Q: The target is a bacterial universal stress protein: MVKYTHILVASDFTDNSGMVIKKAEELAKQMGSHLSLLHVVEPLPGYGYAFVGSAEIELQLVEEAKRQLAKLGKQLNVKDNDQYVEVGPTKIEITRVAEEIGADLIIVGSHGRHGLSNLLGSTANAVIHNADCDVLTVRLKDKI

The starting binder is a nanobody: EVQLVESGGGLVQAGGSLRLSCVASGINSNLDFAAWYRQPPGNERDWVATIQYIIKAYADSVKGRFTVSRDNAKNTLYLQMNSLEPEDTATYYCWDEEAKIWGQGTLVTVSS

Here is the predicted structure of the unmutated complex.
Amino acid sequence: MVKYTHILVASDFTDNSGMVIKKAEELAKQMGSHLSLLHVVEPLPGYGYAFVGSAEIELQLVEEAKRQLAKLGKQLNVKDNDQYVEVGPTKIEITRVAEEIGADLIIVGSHGRHGLSNLLGSTANAVIHNADCDVLTVRLKDKI
Amino acid sequence: EVQLVESGGGLVQAGGSLRLSCVASGINSNLDFAAWYRQPPGNERDWVATIQYIIKAYADSVKGRFTVSRDNAKNTLYLQMNSLEPEDTATYYCWDEEAKIWGQGTLVTVSS
């Protein structure tokens, strides 16, 4: 009845990201959906004491993210052109990329990178409120 | 409130090794997105290494010698420093991206 044609899954490469990715793969197979992968790099700013060329940090982080995402893409049979590495605030870049590529479902983890006291992480919460498409938050199982 | 406390600095001879630790205390800090910087005597604070979960980046001057890592259970960021050179002499600072805070620093002195 409900059918998604293009699923965007965001991976933060945490131990819990495997559960998020598995859910996305299962849904894409069941519905025959196109699957795209996203990782967002958030470079660390220097506060007045570090005159680091942000380009050098950004280049290394992006290249490492591409390598990690390519491993995941090979595992999921997702082509390089359907893999996205973006630089910026994660909560903004997820919704921006989803809109740009025409995704009709976004899949994220419920706890984000904090994974703690709040039931819904700040990234997942922001994506739910700002996305123009459906959002699936994957609940992390830590007590089974 | 969040605090970062660096430790593990000291005097070491060239070619030696040290492991620095940065322990985060307080709510909402886990050092998943974090960095090490260093400030040589009389100079500005320079970037050393960055970690974002499993993704790591290093300044050219430390690649192959330094390794950044994190112990999630202990809420601790590490910097393993091998093959130390006198040019590595500095106060080393931990930075938490999410909390937007610095630690107080730990002094490393590498003797010739």
């Amino acid at each position: 009845m409900v059918k998604y044609t293009h699923i965007l899954v965001a991976s933060d490469f945490t131990d819990n990201s495997g559960m998020v990715i598995k859910k996305a793969e299962e849904l894409a197979k069941q519905m025959g959906s196109h699957l795209s992968l996203l990782h967002v790099v958030e470079p660390l700013p220097g506060y007045g004491y570090a005159f680091v060329g942000s380009a050098e940090i950004e280049l290394q982080l992006v290249e490492e993210a591409k390598r990690q995402l390519a491993k995941l893409g090979k595992q999921l049979n997702v082509k390089d052109n359907d893999q996205y590495v973006e630089v910026g605030p994660t909560k903004i870049e997820i919704t921006r990329v989803a809109e740009e590529i025409g995704a009709d479902l976004i899949i994220v983890g419920s706890h984000g990178r904090h994974g703690l006291s709040n039931l819904l992480g700040s990234t997942a919460n922001a994506v739910i409120h700002n996305a123009d498409c459906d959002v699936l938050t994957v609940r992390l199982k830590d007590k089974i | 409130e969040v605090q970062l406390v660096e430790s593990g600095g000291g005097l070491v001879q060239a070619g030696g090794s040290l492991r620095l630790s940065c322990v985060a205390s307080g709510i909402n800090s886990n050092l998943d997105f974090a960095a090490w910087y260093r400030q040589p005597p009389g100079n500005e604070r320079d970037w050393v290494a960055t970690i974002q979960y499993i993704i790591k980046a290093y300044a050219d001057s430390v690649k192959g010698r330094f390794t950044v890592s994190r112990d999630n259970a202990k809420n601790t960021l590490y910097l393993q420093m091998n093959s130390l050179e006198p040019e590595d002499t500095a106060t080393y600072y931990c930075w938490d991206e999410e909390a937007k805070i610095w630690g107080q620093g730990t002094l490393v002195t590498v003797s010739s």

Where do they meet?

A: The site spans a target helix carrying Leu61, Glu64 and Ala65, a strand around His39, and loops around Phe13, Leu44 and Arg113. Numbering is sequential along each chain, with no antibody scheme. All structures and binding outcomes here are computed predictions, not measurements.

Q: Is the binder's tyrosine 53 to valine mutant going to bind worse?

A: No, it is predicted to bind better and becomes the parent, the design that later mutations build on. In CDR2, Tyr53 touches target Asp12, Thr14 and Arg113, hydrogen-bonding to the arginine's backbone. Val53 instead rests against target Phe13 and Thr14, where a compact side chain may fit more easily.

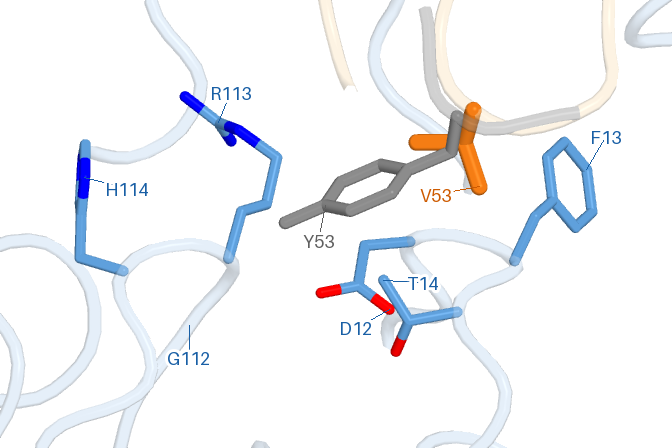
Tyrosine 53 (gray) to valine (orange), with target residues including Phe13, Thr14 and Arg113 in blue. Here and below, any dashes link polar atoms that lie close in one sampled model; a bond that most other predictions lack is treated as absent in the text.

Q: Does glutamine 52 to glutamate make the binder stickier?

A: No, less sticky in the prediction. Both side chains touch target Leu61, though binder Thr50 loses its contact there. The added negative charge may be unwelcome near target Glu42.

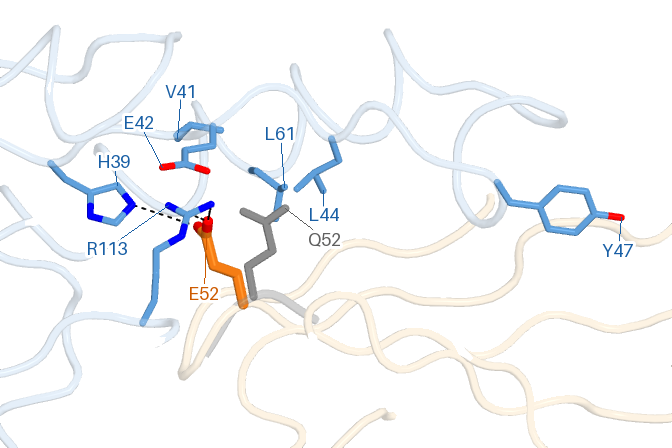
Glutamine 52 to glutamate, with target Val41, Glu42 and Leu61.

Q: How does isoleucine 55 to glutamate affect recognition?

A: Predicted recognition suffers badly. Binder Ile55 lies against target Phe13, Leu61, Glu64 and Ala65. Glutamate hydrogen-bonds to target His39 but leaves Phe13, and binder Val53 loses its packing too. Burying a charge here probably costs more than the bond repays.

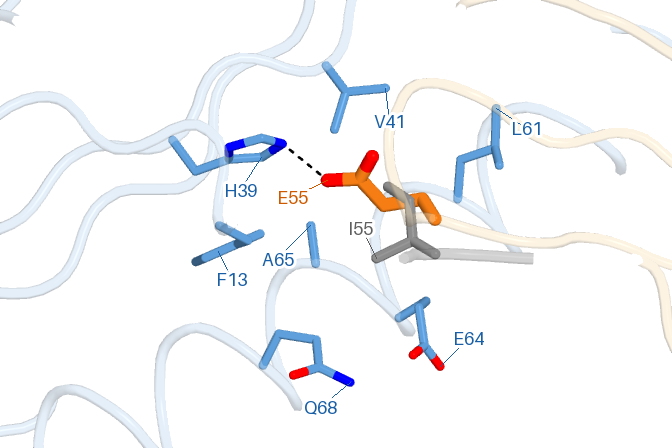
Isoleucine 55 to glutamate, with target Phe13, His39 and Glu64.

Q: After isoleucine 55 to tyrosine, how well does it bind?

A: Much less well, by prediction. The mutant cannot be placed reliably, so its contacts are unknown. The ring may be too large for the space between target Phe13 and the helix.

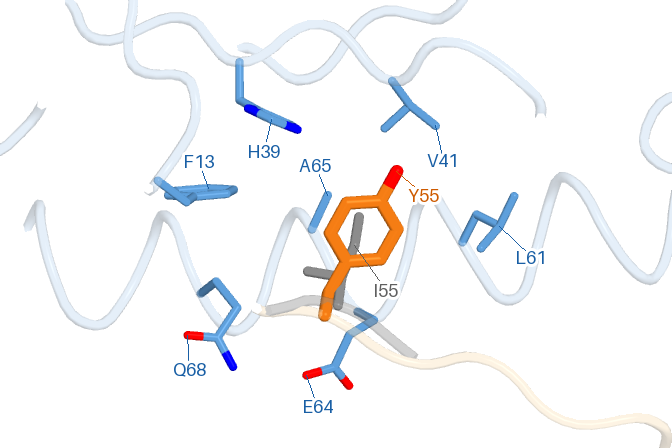
Isoleucine 55 to tyrosine, with target Phe13, Leu61 and Ala65.

Q: Will valine 53 to serine weaken binding?

A: Yes, modelled binding is worse. Serine keeps target Phe13 and hydrogen-bonds to its backbone, but gives up Thr14, while binder Glu97 comes near the like-charged target Glu42. Serine may be too small to replace valine's packing.

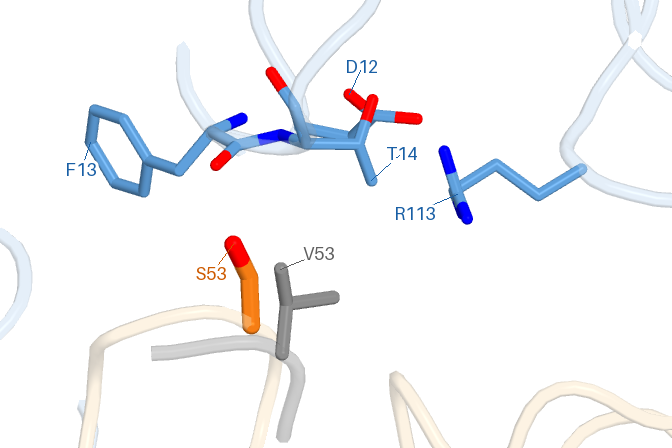
Valine 53 to serine, with target Phe13 and Thr14.

Q: Does threonine 50 to tyrosine make it stickier?

A: No, it is predicted to be about equally sticky, so the parent stays. This CDR2 residue keeps target Leu61 and now reaches Leu44, without evident benefit.

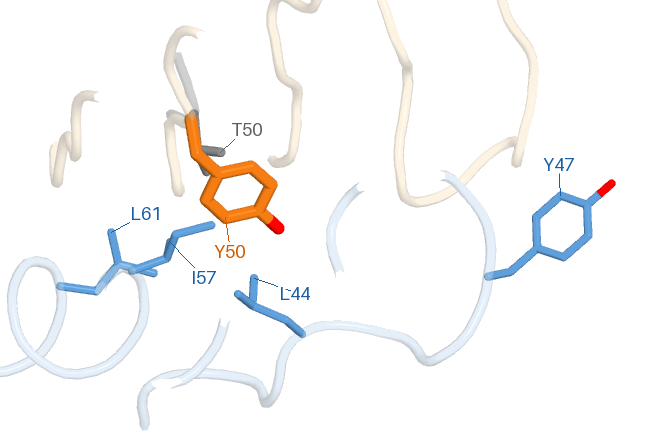
Threonine 50 to tyrosine, with target Leu44 and Leu61.

Q: What does isoleucine 55 to leucine do to recognition?

A: Predicted recognition improves, and this becomes the parent. Leucine keeps target Phe13, Glu64 and Ala65, but both it and binder Thr50 lose target Leu61, and binder Asn30 loses its hydrogen bond to target Arg113. Those losses don't explain the gain; perhaps leucine's branching fits better.

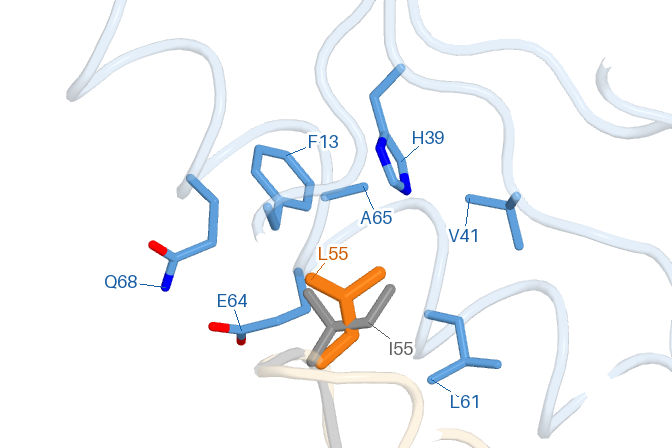
Isoleucine 55 to leucine, with target Phe13, Glu64 and Ala65.

Q: How well does it bind after asparagine 28 to leucine, aspartate 32 to isoleucine, phenylalanine 33 to tryptophan and isoleucine 54 to methionine?

A: Less well, the prediction suggests. In CDR1, Leu28 loses a faint contact with target His114, Ile32 loses aspartate's salt bridge to target Arg113, and Trp33 trades that arginine for target Leu44. Binder Met54 keeps target Phe13 and Gln68, while binder Tyr37 and Trp95 leave target Tyr47. The salt bridge may matter, but no mutation is isolated.

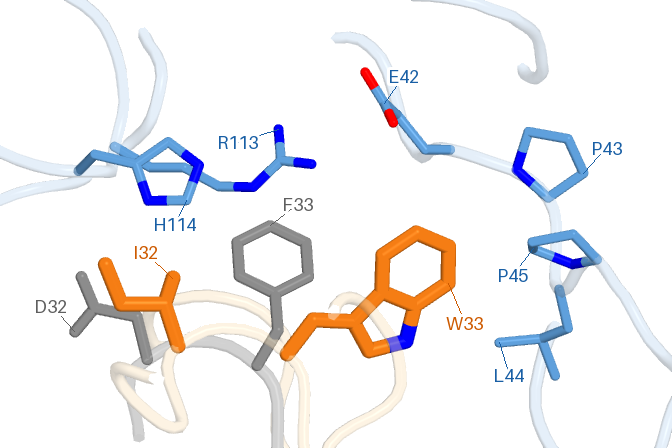
Phenylalanine 33 to tryptophan and aspartate 32 to isoleucine, with target Glu42, Leu44 and Arg113.

Q: Will it bind worse with serine 29 to tyrosine, threonine 50 to valine, lysine 56 to proline and glutamate 97 to phenylalanine?

A: No, better by prediction, and all four enter the parent. In CDR3, Phe97 covers target Leu44 and Pro45, where glutamate meets only Pro45. Binder Pro56 settles against target Glu64, which lysine merely grazes. Binder positions 29 and 50 keep their contacts. Elsewhere, binder Phe33 shifts from target Glu42 and Arg113 to Leu44, and binder Trp47 gains a hydrogen bond to the backbone of target Val52. A ring plausibly suits the nonpolar patch, but the credit belongs to the group.

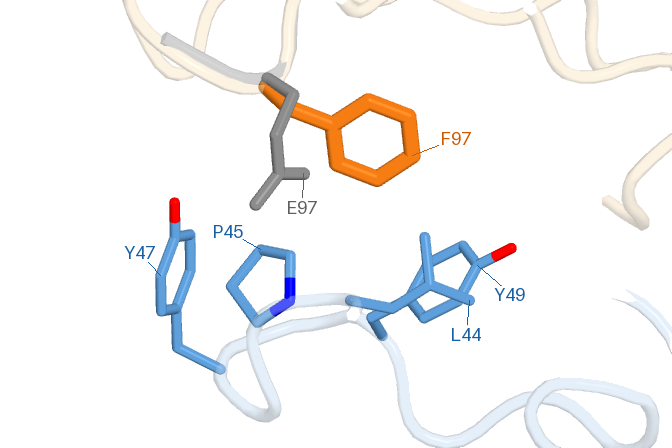
Glutamate 97 to phenylalanine, with target Leu44 and Pro45.

Q: Does leucine 55 to glutamine make it stickier?

A: No, it is expected to be far less sticky, and no dependable bound arrangement emerges. A polar amide is probably a poor substitute for leucine against target Phe13 and Ala65.

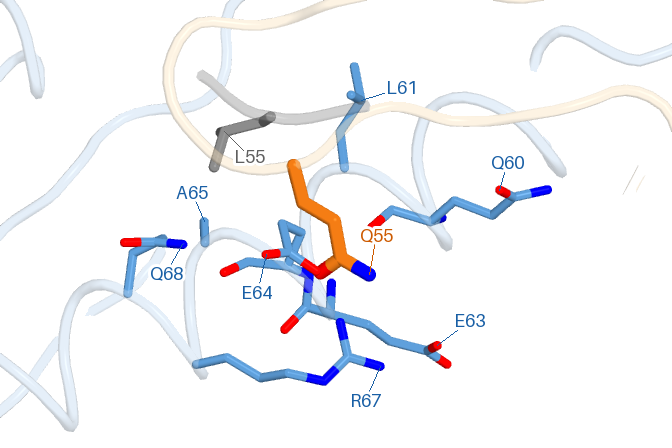
Leucine 55 to glutamine, overlaid on the parent's pose, with target Leu61, Glu64 and Ala65.

Q: How does phenylalanine 97 to tyrosine affect recognition?

A: Predicted recognition looks essentially the same, and phenylalanine stays. Either ring covers target Leu44 and Pro45, so the hydroxyl seems to add little.

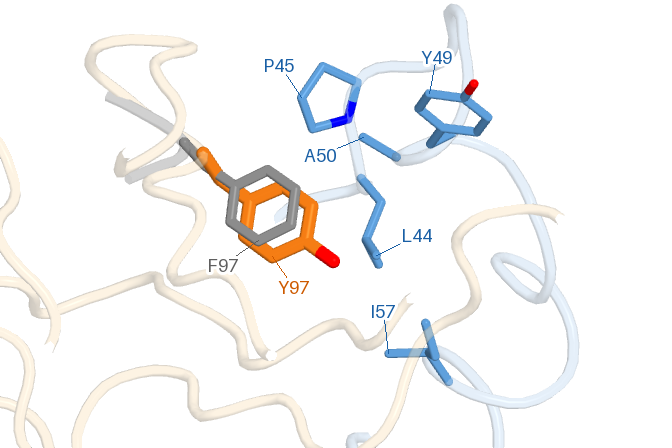
Phenylalanine 97 to tyrosine, with target Leu44 and Pro45.

Q: After asparagine 28 to aspartate, how well does it bind?

A: About as well as before, by prediction. The backbone of binder Asn28 hydrogen-bonds to target His114, whereas aspartate makes no lasting contact. That bond appears dispensable, and the parent is unchanged.

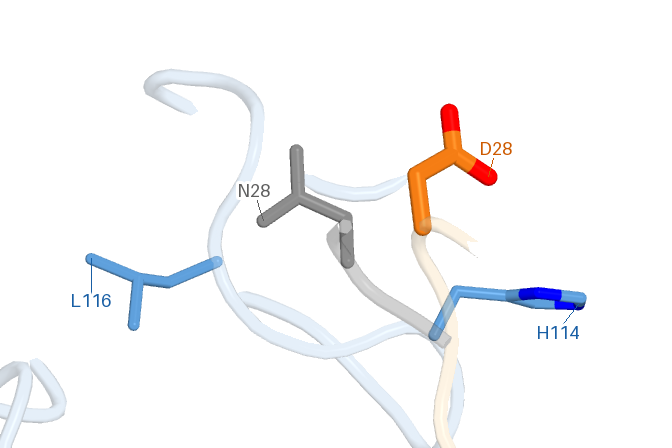
Asparagine 28 to aspartate, with target His114 and Leu116.

Q: Is the tyrosine 29 to valine mutant going to bind worse?

A: No, about equally in the model, so tyrosine remains. Binder Tyr29 only brushes target His114 and valine has no stable partner, suggesting that this position contributes little.

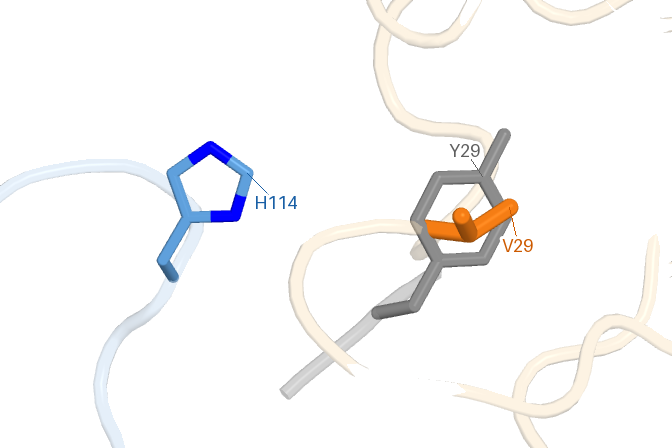
Tyrosine 29 to valine, with target His114.

Q: Does valine 53 to histidine make it stickier?

A: No, predicted stickiness is about equal, and valine stays. Histidine exchanges target Thr14 for Asp12. Binder Leu55 picks up target His39, while binder Glu98 loses a hydrogen bond to target His114. These changes may cancel out.

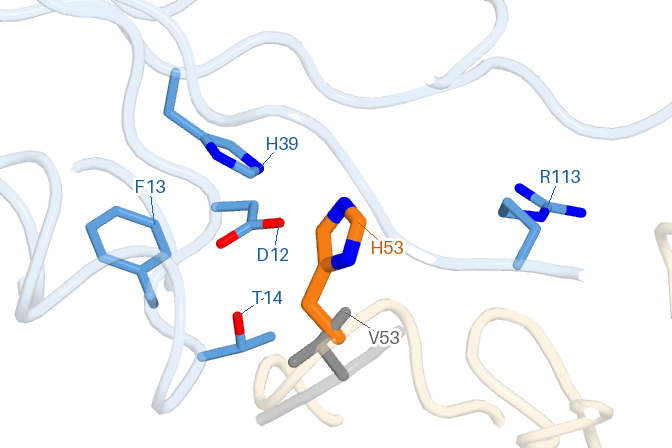
Valine 53 to histidine, with target Asp12, Thr14 and His39.

Q: What is the effect of glutamine 52 to serine on recognition?

A: Modelled recognition suffers greatly. In this parent, Gln52 touches target Val41, Glu42 and Leu61 and hydrogen-bonds to the Glu42 backbone. Serine retains only Leu61, the nanobody shifts, and binder Ile54 loses target Gln68. Glutamine's reach seems to hold the binder in position.

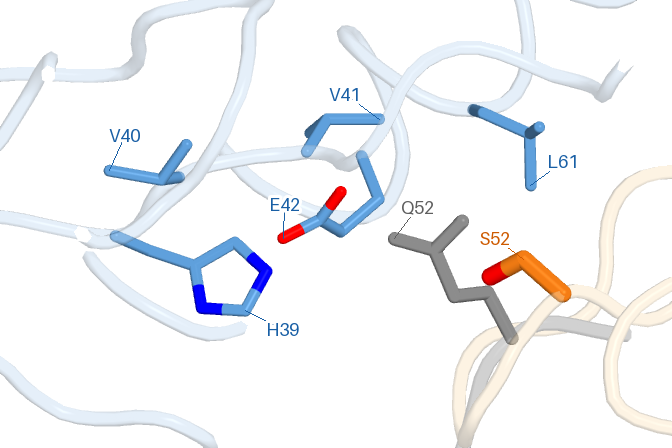
Glutamine 52 to serine, with target Val41, Glu42 and Leu61.

Q: How well does it bind after asparagine 28 to threonine?

A: It is expected to bind about as well as the parent, which is kept. The bond to target His114 disappears, as with aspartate, again at no clear cost.

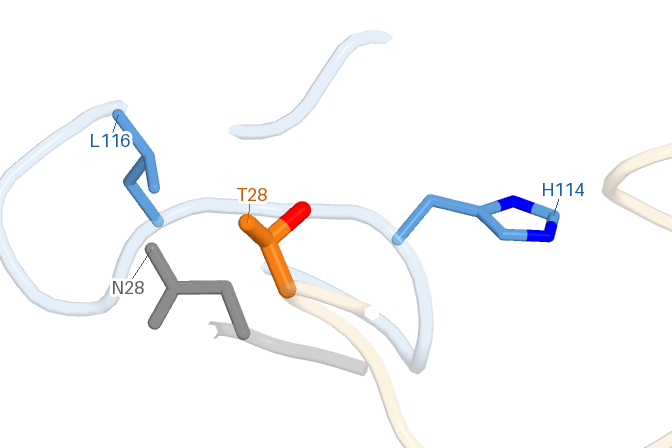
Asparagine 28 to threonine, with target His114 and Leu116.

Q: Will it bind worse with tyrosine 29 to histidine, isoleucine 54 to arginine, proline 56 to tryptophan and tyrosine 58 to glycine?

A: Yes, far worse in the prediction. Binder Arg54 keeps target Phe13 and gains Thr14 and a salt bridge to Asp15, but leaves Gln68. Binder Trp56 only skims the helix, Gly58 loses the backbone hydrogen bond to target Gln60, and binder position 29 stays marginal. A loosened hold on the helix may outweigh the salt bridge, though no single mutation can be blamed.

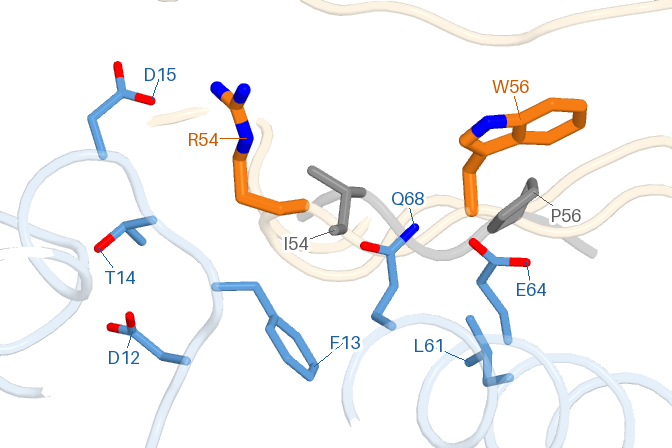
Isoleucine 54 to arginine and proline 56 to tryptophan, with target Phe13, Asp15 and Glu64.

Q: Do leucine 55 to threonine, alanine 57 to serine, phenylalanine 97 to lysine and glutamate 98 to aspartate make it stickier?

A: No, far less sticky by prediction, with no trustworthy placement. In the parent, Leu55 and Ala57 lie on the target helix, Phe97 covers the nonpolar loop patch and Glu98 hydrogen-bonds to target His114. Making the first three polar plausibly spoils their packing, but the effects cannot be separated.

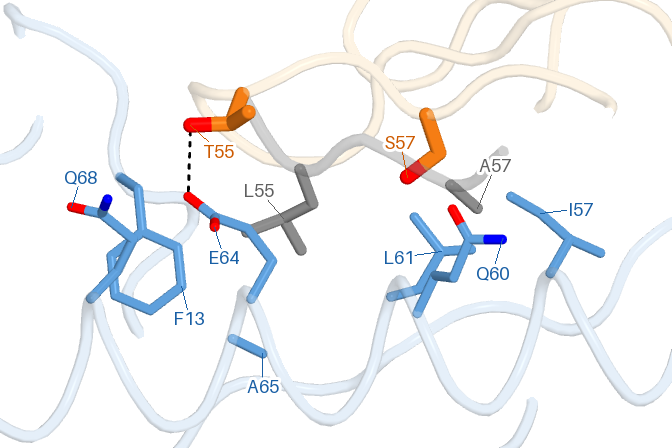
Leucine 55 to threonine and alanine 57 to serine, with target Phe13, Gln60 and Leu61.

Q: Which design comes out best overall?

A: The one carrying tyrosine 53 to valine, isoleucine 55 to leucine, serine 29 to tyrosine, threonine 50 to valine, lysine 56 to proline and glutamate 97 to phenylalanine. It has a confidently modelled interface and is predicted to bind far better than the start: EVQLVESGGGLVQAGGSLRLSCVASGINYNLDFAAWYRQPPGNERDWVAVIQVILPAYADSVKGRFTVSRDNAKNTLYLQMNSLEPEDTATYYCWDFEAKIWGQGTLVTVSS

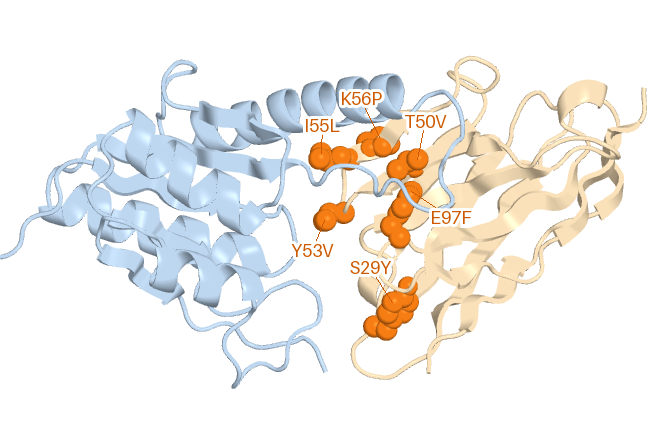
The final complex, with the target pale blue, the binder pale orange and the changed side chains as orange spheres.

Q: So what does this target want from a binder?

A: The predictions favor a close-fitting CDR2. Binder position 55 needs an aliphatic side chain, preferably leucine, between target Phe13 and the helix. Binder position 52 favors glutamine, neutral and long enough to reach the backbone of target Glu42. At binder position 53, valine does better than tyrosine or serine, and histidine is tolerated.

An aromatic ring at binder position 97 over target Leu44 and Pro45 also looks favorable, as does preserving the helix contacts of binder Ile54, Pro56, Ala57 and Tyr58 and the salt bridge from binder Asp32 to target Arg113, though that evidence comes from grouped mutations. Binder positions 28, 29 and 50 tolerate the single changes tried.

The predictions argue most strongly against charged, polar or bulky aromatic side chains at binder position 55 and against shortening Gln52, where a negative charge also hurts. They also caution against giving up packing to gain a hydrogen bond.